The target is an archaeal glutamate synthase alpha subunit C-terminal domain-containing protein.

Target sequence: MAVEGRMGDFAGALMTGGTIVCFGEMGEGAGGGMERGTILAFKRPPLLPTFQYSCLYLPSFLPLLLRYLQREGLPVREEHLKGKYERYDGDLACSGKGEILVWREGTC

Starting minibinder sequence: SSPRRARRRIGREAARLARKHGLSESEAREAVRLLLEARKSEGIVSEDFVREQIRYFDRNPIVDGLPPGDPSGSQASFMDEMVAMIQAVLN

A model of the two together, with the target as the first chain:
Amino acid sequence: MAVEGRMGDFAGALMTGGTIVCFGEMGEGAGGGMERGTILAFKRPPLLPTFQYSCLYLPSFLPLLLRYLQREGLPVREEHLKGKYERYDGDLACSGKGEILVWREGTC
Amino acid sequence: SSPRRARRRIGREAARLARKHGLSESEAREAVRLLLEARKSEGIVSEDFVREQIRYFDRNPIVDGLPPGDPSGSQASFMDEMVAMIQAVLN
Repeated sequence: MAVEGRMGDFAGALMTGGTIVCFGEMGEGAGGGMERGTILAFKRPPLLPTFQYSCLYLPSFLPLLLRYLQREGLPVREEHLKGKYERYDGDLACSGKGEILVWREGTC
Repeated sequence: SSPRRARRRIGREAARLARKHGLSESEAREAVRLLLEARKSEGIVSEDFVREQIRYFDRNPIVDGLPPGDPSGSQASFMDEMVAMIQAVLN
């Protein structure tokens, strides 16, 4: 699922798998109750305290996925493809096996 | 090697990686479909791009810290290993 505009509250809540890509702002509670899955955010969402920062890296699957989305007409820029992403693991109240990836502007 | 043989090998290795990460075989099949479709959509550009991503992953799997001890069961980690495997099969 890829969204060009804003997502409301509780994006990806209770996810058990799959990927959400959001180019716009996200509301509160992103990933709440998430068991497994990926949320990719290009604008930093409000993060629940049960999501724990892990690292900053470029996940190797992202450039393939993002090039595909770019060809589908989504607003992917070159800095997204070469940038780095903050990884937050959660929801720790559940399994902790979900991740929210937040693009960090200005990294190459 | 033939495209059919490569596709079958990718399928087998994807199932193995899914089991390693605690994911279902249906999740493995979906990942294969997505990554191969993304690769086809990129055309030739994806060959150099995938090669660069494999090198990046090998050099810098974690840039600014360590993951919270979760190499298994994480979808993002599974997907990164899938990219590395697909590149290895297609070389």

All structures and outcomes described here are computed from models of the binding interface, not measured.

## Design 1: L23R, F49Y, F57W

With L23R, F49Y and F57W, the binder is predicted to bind worse than the starting design, which remains the running best. Originally, binder Leu23 rests against target Arg36, Phe49 against target Pro63 and Leu64, and Phe57 grazes target Ser60. The variant cannot be placed reliably, so its contacts offer no explanation.

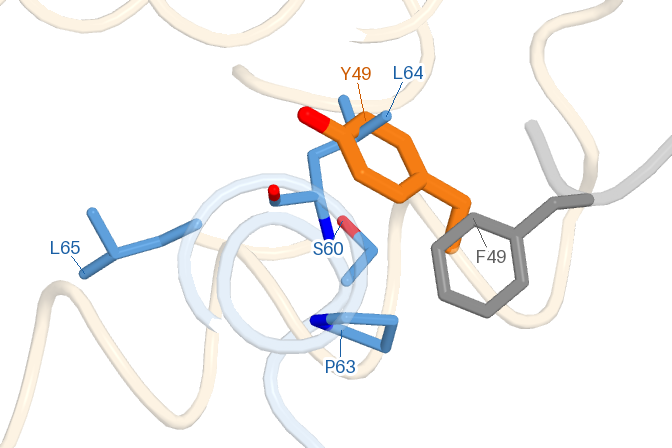
F49Y overlaid on the earlier pose near target Pro63 and Leu64, with the old side chain gray, the new one orange and target residues blue. The close-ups each come from a single predicted structure, whose polar contacts are dashed; the discussion ignores those that don't recur across predictions.

## Design 2: S72T, Q75A

S72T and Q75A decrease predicted affinity. Beforehand, the binder's Ser72 backbone hydrogen-bonds to target Lys97, while Gln75, in helix 4, bonds to target Thr19, Thr38 and the Gly18 backbone. No dependable pose emerges, but alanine cannot make side-chain hydrogen bonds, a plausible cost.

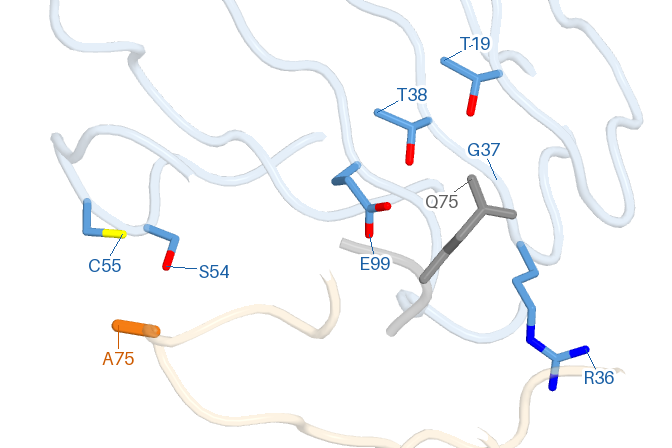
Q75A overlaid on the earlier pose, near target Thr19, Gly37 and Thr38.

## Design 3: L34Q, R39L, F49L

L34Q, R39L and F49L come out ahead in the prediction and are carried forward. In binder helix 2, Leu39 packs against target Leu64, where arginine had no stable partner. Leu49 gives up phenylalanine's contacts, and position 34 brushes target Thr19 instead of Leu65.

The binder also shifts: its Glu42 gains a salt bridge to target Arg67 and its Ser41 a hydrogen bond to Arg71, while its Asp64 and Ser72 lose hydrogen bonds. Better anchoring of helix 2 may outweigh those losses.

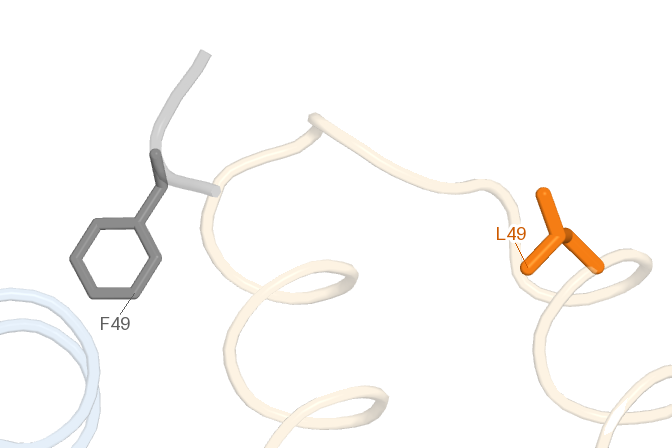
F49L, with the old binder overlaid on the new pose.

## Design 4: L35Y, D80N

L35Y with D80N is predicted to bind far worse than the running best. Binder Leu35 only skims target Phe61, but Asp80 hydrogen-bonds to target Ser60 and the backbones of Ser60 and Phe61. A carboxylate suits backbone NH groups, so neutral asparagine may serve less well, although the variant's pose is uncertain and tyrosine could contribute.

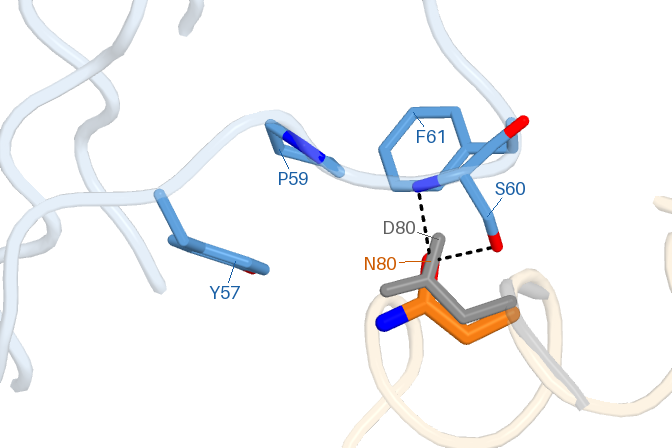
D80N beside target Pro59, Ser60 and Phe61.

## Design 5: E27I, S74A, Q75F

Predicted affinity falls sharply with E27I, S74A and Q75F. In the running best, binder Glu27 forms a salt bridge with target Arg36, Ser74 hydrogen-bonds to target Arg87, and Gln75 engages target Gly18, Thr19 and Thr38. The nonpolar replacements cannot supply these bonds, perhaps explaining why no reliable pose is found.

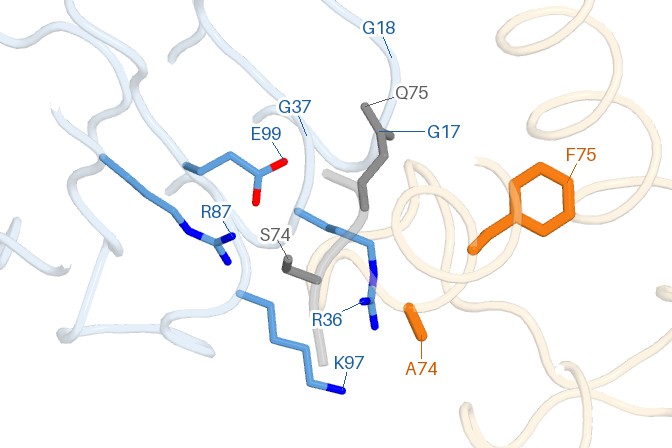
Q75F and S74A overlaid on the earlier pose, near target Gly18, Arg87 and Glu99.

## Design 6: G22Q, L23D

The loop mutations G22Q and L23D are predicted to be highly damaging. Target Arg36 originally hydrogen-bonds to the binder's Gly22 backbone and lightly contacts Leu23. Aspartate might seem a natural partner for arginine, yet the variant has no trustworthy placement. The loop may need glycine's conformational freedom.

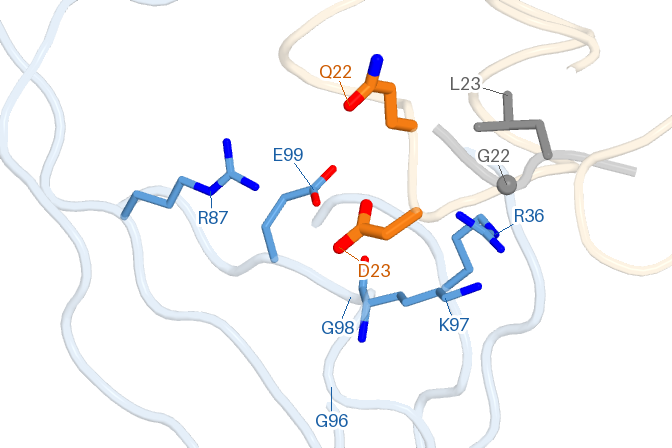
G22Q and L23D overlaid on the earlier pose, near target Arg36 and Lys97.

## Design 7: Q34L, A84R

Q34L and A84R increase predicted affinity, giving a new running best. The restored binder Leu34 packs against target Leu65, whereas glutamine only grazed Thr19. Binder Arg84 hydrogen-bonds to target Ser60, where alanine had no lasting contact. Either the hydrophobic match or the added bond could be responsible, despite binder Ala76 losing contact with target Phe61.

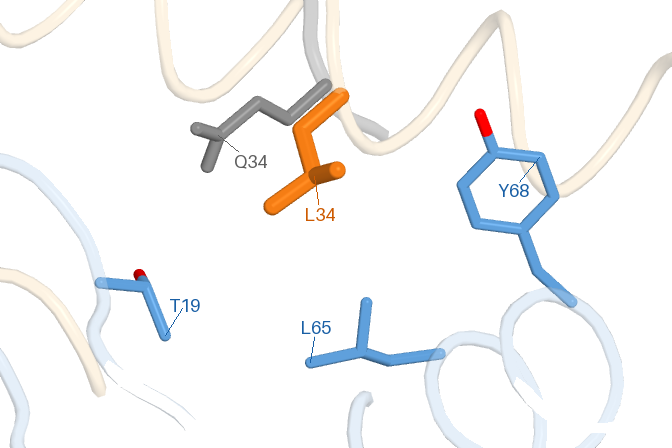
Q34L near target Thr19, Leu65 and Tyr68.

## Design 8: L35F, D70S, V83M

Together, L35F, D70S and V83M come out far behind in the prediction. Binder Phe35 turns a glancing contact with target Phe61 into packing, and Met83 extends valine's Phe61 contact to Ser60 and Leu64. Ser70 loses a faint contact with target Lys97. Meanwhile, binder Glu42 and Asp80 stop packing against target Leu64 and Pro59, respectively. The added bulk may disturb the fit, even though helix 2 gains contacts with target Tyr68.

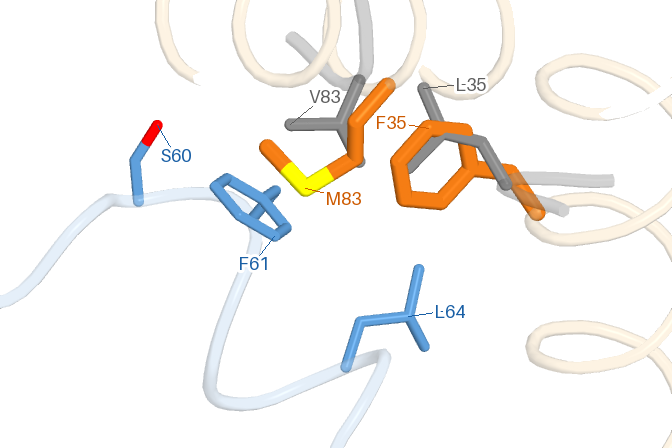
V83M and L35F beside target Ser60, Phe61 and Leu64.

## Design 9: P71V, D80F, V83T

The design carrying P71V, D80F and V83T is predicted to bind much worse. Previously, the binder's Pro71 backbone bonds to target Lys97, and Val83 lies against target Phe61. The new contacts are unresolved, but phenylalanine cannot reproduce Asp80's hydrogen bonds, and threonine brings a hydroxyl to a hydrophobic contact.

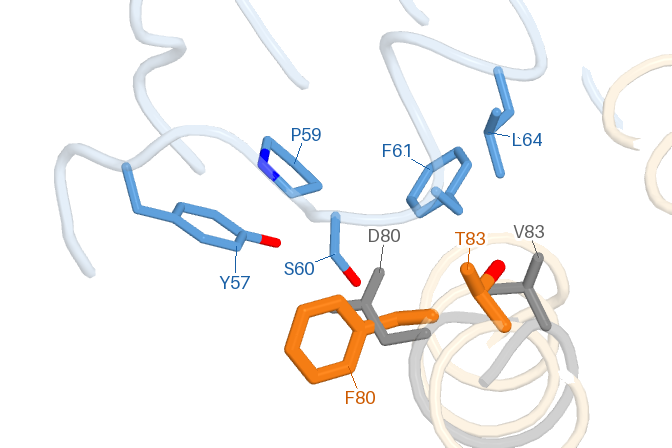
D80F and V83T near target Pro59, Ser60, Phe61 and Leu64.

## Design 10: L23F, E27K, L39I

L23F, E27K and L39I greatly decrease predicted affinity and leave the pose uncertain. In the running best, binder Leu23 brushes target Arg36, Glu27 pairs with that arginine, and Leu39 meets target Leu64. Lysine would replace attraction with repulsion, a plausible cause, though both leucine substitutions may also matter.

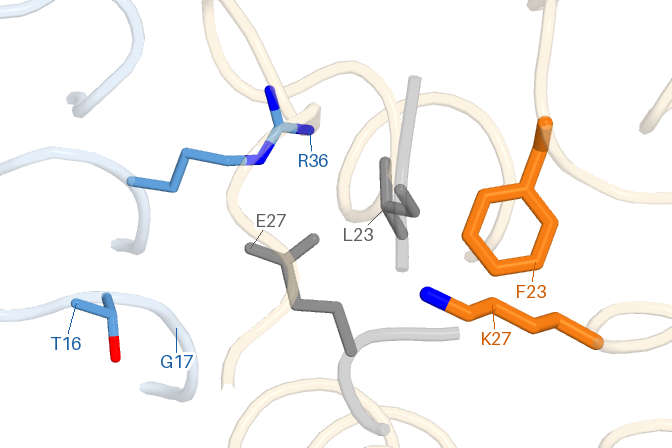
E27K and L23F overlaid on the earlier pose, near target Thr16, Gly17 and Arg36.

## Design 11: A76Y, M79F

Combining A76Y and M79F is predicted to be severely damaging. Binder Ala76 sits against target Glu99 and bonds to it through the backbone, while Met79 contacts target Phe61. With no reliable model of the variant, one inference is that this close approach leaves too little room for aromatic rings.

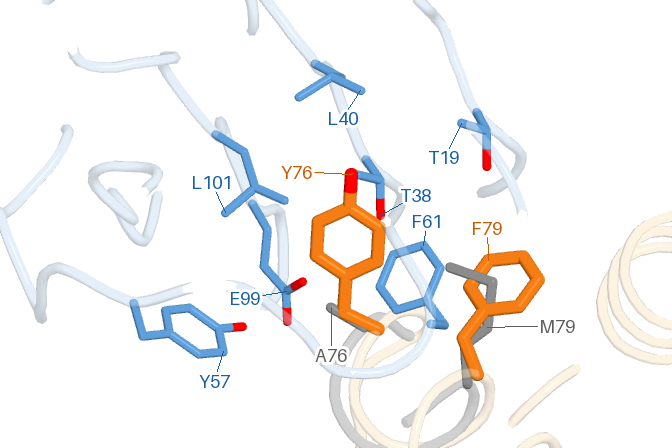
A76Y and M79F near target Tyr57, Phe61 and Glu99.

## Design 12: Q75N, E81D

Q75N and E81D are predicted to be advantageous and enter the running best. Binder Asn75 keeps glutamine's hydrogen bonds to target Gly18, Thr19 and Thr38, and binder Ala76 regains target Phe61. Position 81 has no consistent target contact before or after. The shorter amide may let helix 4 settle more snugly, although neither mutation is tested alone.

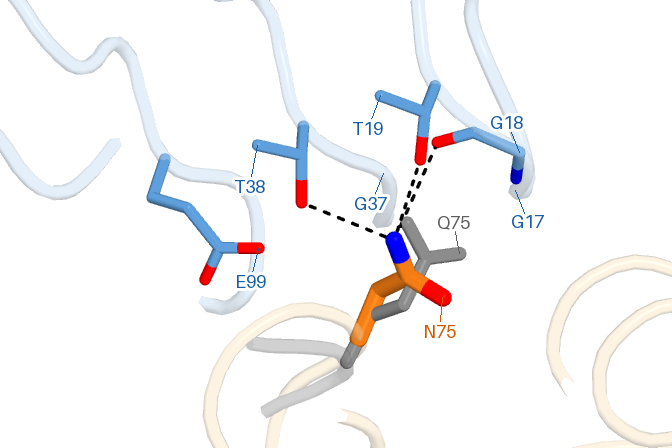
Q75N among target Gly18, Thr19, Gly37 and Thr38.

## Design 13: L34N, N75D, A76Y

With L34N, N75D and A76Y, predicted affinity drops steeply, and no credible pose remains. The binder loses the leucine that meets target Leu65, the amide's hydrogen-bond donor near target Gly18, and the small alanine beside target Phe61 and Glu99. Any could matter; A76Y also appears in design 11.

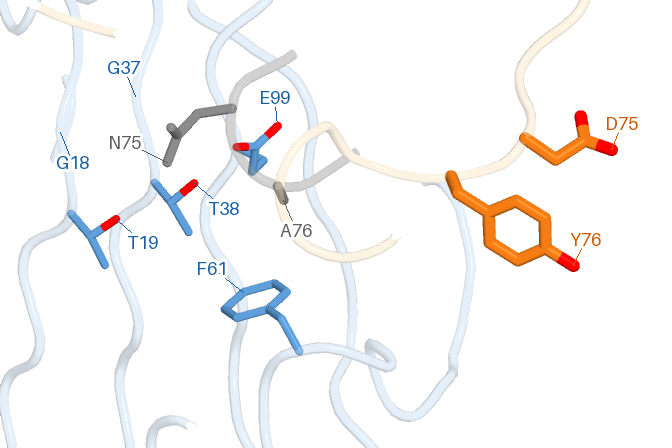
N75D and A76Y overlaid on the earlier pose, near target Thr19, Thr38, Phe61 and Glu99.

## Design 14: E27R, E30T

E27R and E30T fall far behind the running best in the prediction. Binder Arg27 still touches target Gly17 but loses glutamate's Thr16 contact and Arg36 salt bridge. Thr30 gives up marginal contacts with target Gly18 and Thr19. The bridge from binder Glu42 to target Arg67 also disappears, suggesting that poorer charge pairing contributes.

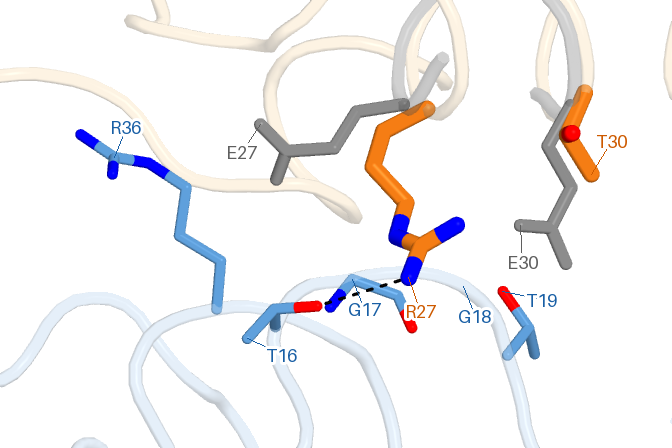
E27R and E30T near target Thr16, Gly17, Thr19 and Arg36.

## Design 15: G22M, S74T, R84P

A binder with G22M, S74T and R84P is predicted to bind far worse, in a different pose. Its Met22 lacks glycine's backbone bond to target Arg36, and Thr74 meets target Phe61 instead of bonding to Arg87 and Glu99. Pro84 loses arginine's by now slight contact with target Ser60 and may distort helix 4.

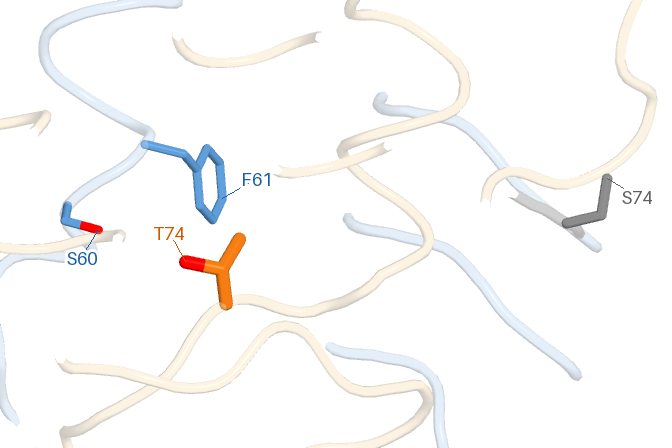
S74T near target Ser60 and Phe61, with the old binder overlaid on the new pose.

## Design 16: E27I, N75F

E27I and N75F produce a large decrease in predicted affinity. Binder Ile27 retains contact with target Gly17 but has no salt bridge to Arg36. Phe75 lies against target Gly18, Arg36 and Gly37 without asparagine's hydrogen bonds. Nonpolar packing appears to be a poor substitute for these polar interactions.

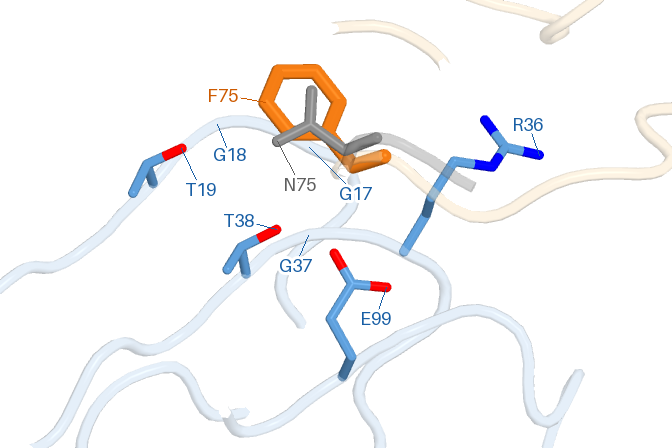
N75F among target Gly18, Thr19, Arg36, Gly37 and Thr38.

## What the target asks of a binder

Design 12 is the overall best and is predicted to bind far better than the start. It carries R39L, F49L, Q75N, E81D and A84R, with position 34 returned to leucine.

Final sequence: SSPRRARRRIGREAARLARKHGLSESEAREAVRLLLEALKSEGIVSEDLVREQIRYFDRNPIVDGLPPGDPSGSNASFMDDMVRMIQAVLN

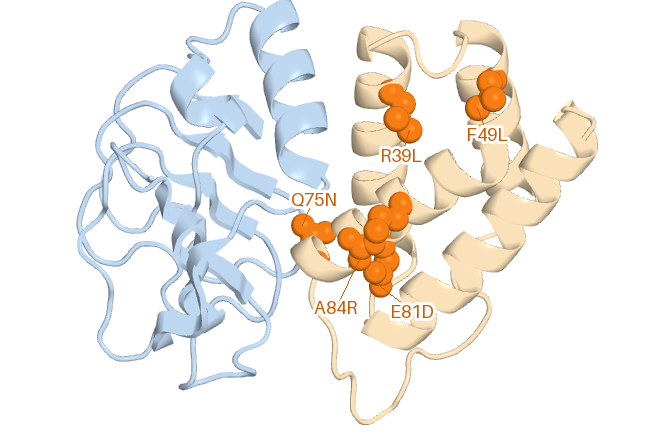
The final complex, with the target pale blue, the binder pale orange and side chains that differ from the start as orange spheres.

Because mutations are always tested together, preferences at single positions are inferences. The predictions favor moderately sized aliphatic side chains over the target's Phe61, Leu64, Leu65 and Tyr68, supplied by binder Leu34, Ala38, Leu39, Met79 and Val83, with a small alanine at 76.

Around this hydrophobic patch, they favor specific polar partners: a neutral amide at binder position 75 for target Gly18, Thr19 and Thr38; aspartate at 80 for target Ser60 and the Phe61 backbone; and serine at 74 for target Arg87 and Glu99. Binder Glu27 and Gly22 engage target Arg36, while Glu42 and Ser41 serve the target's Arg67 and Arg71 region.

The predictions disfavor designs that remove the negative charge at binder position 27 or 80, replace the amide at 75, substitute Gly22, or crowd target Phe61 with larger residues, even when that bulk creates new contacts.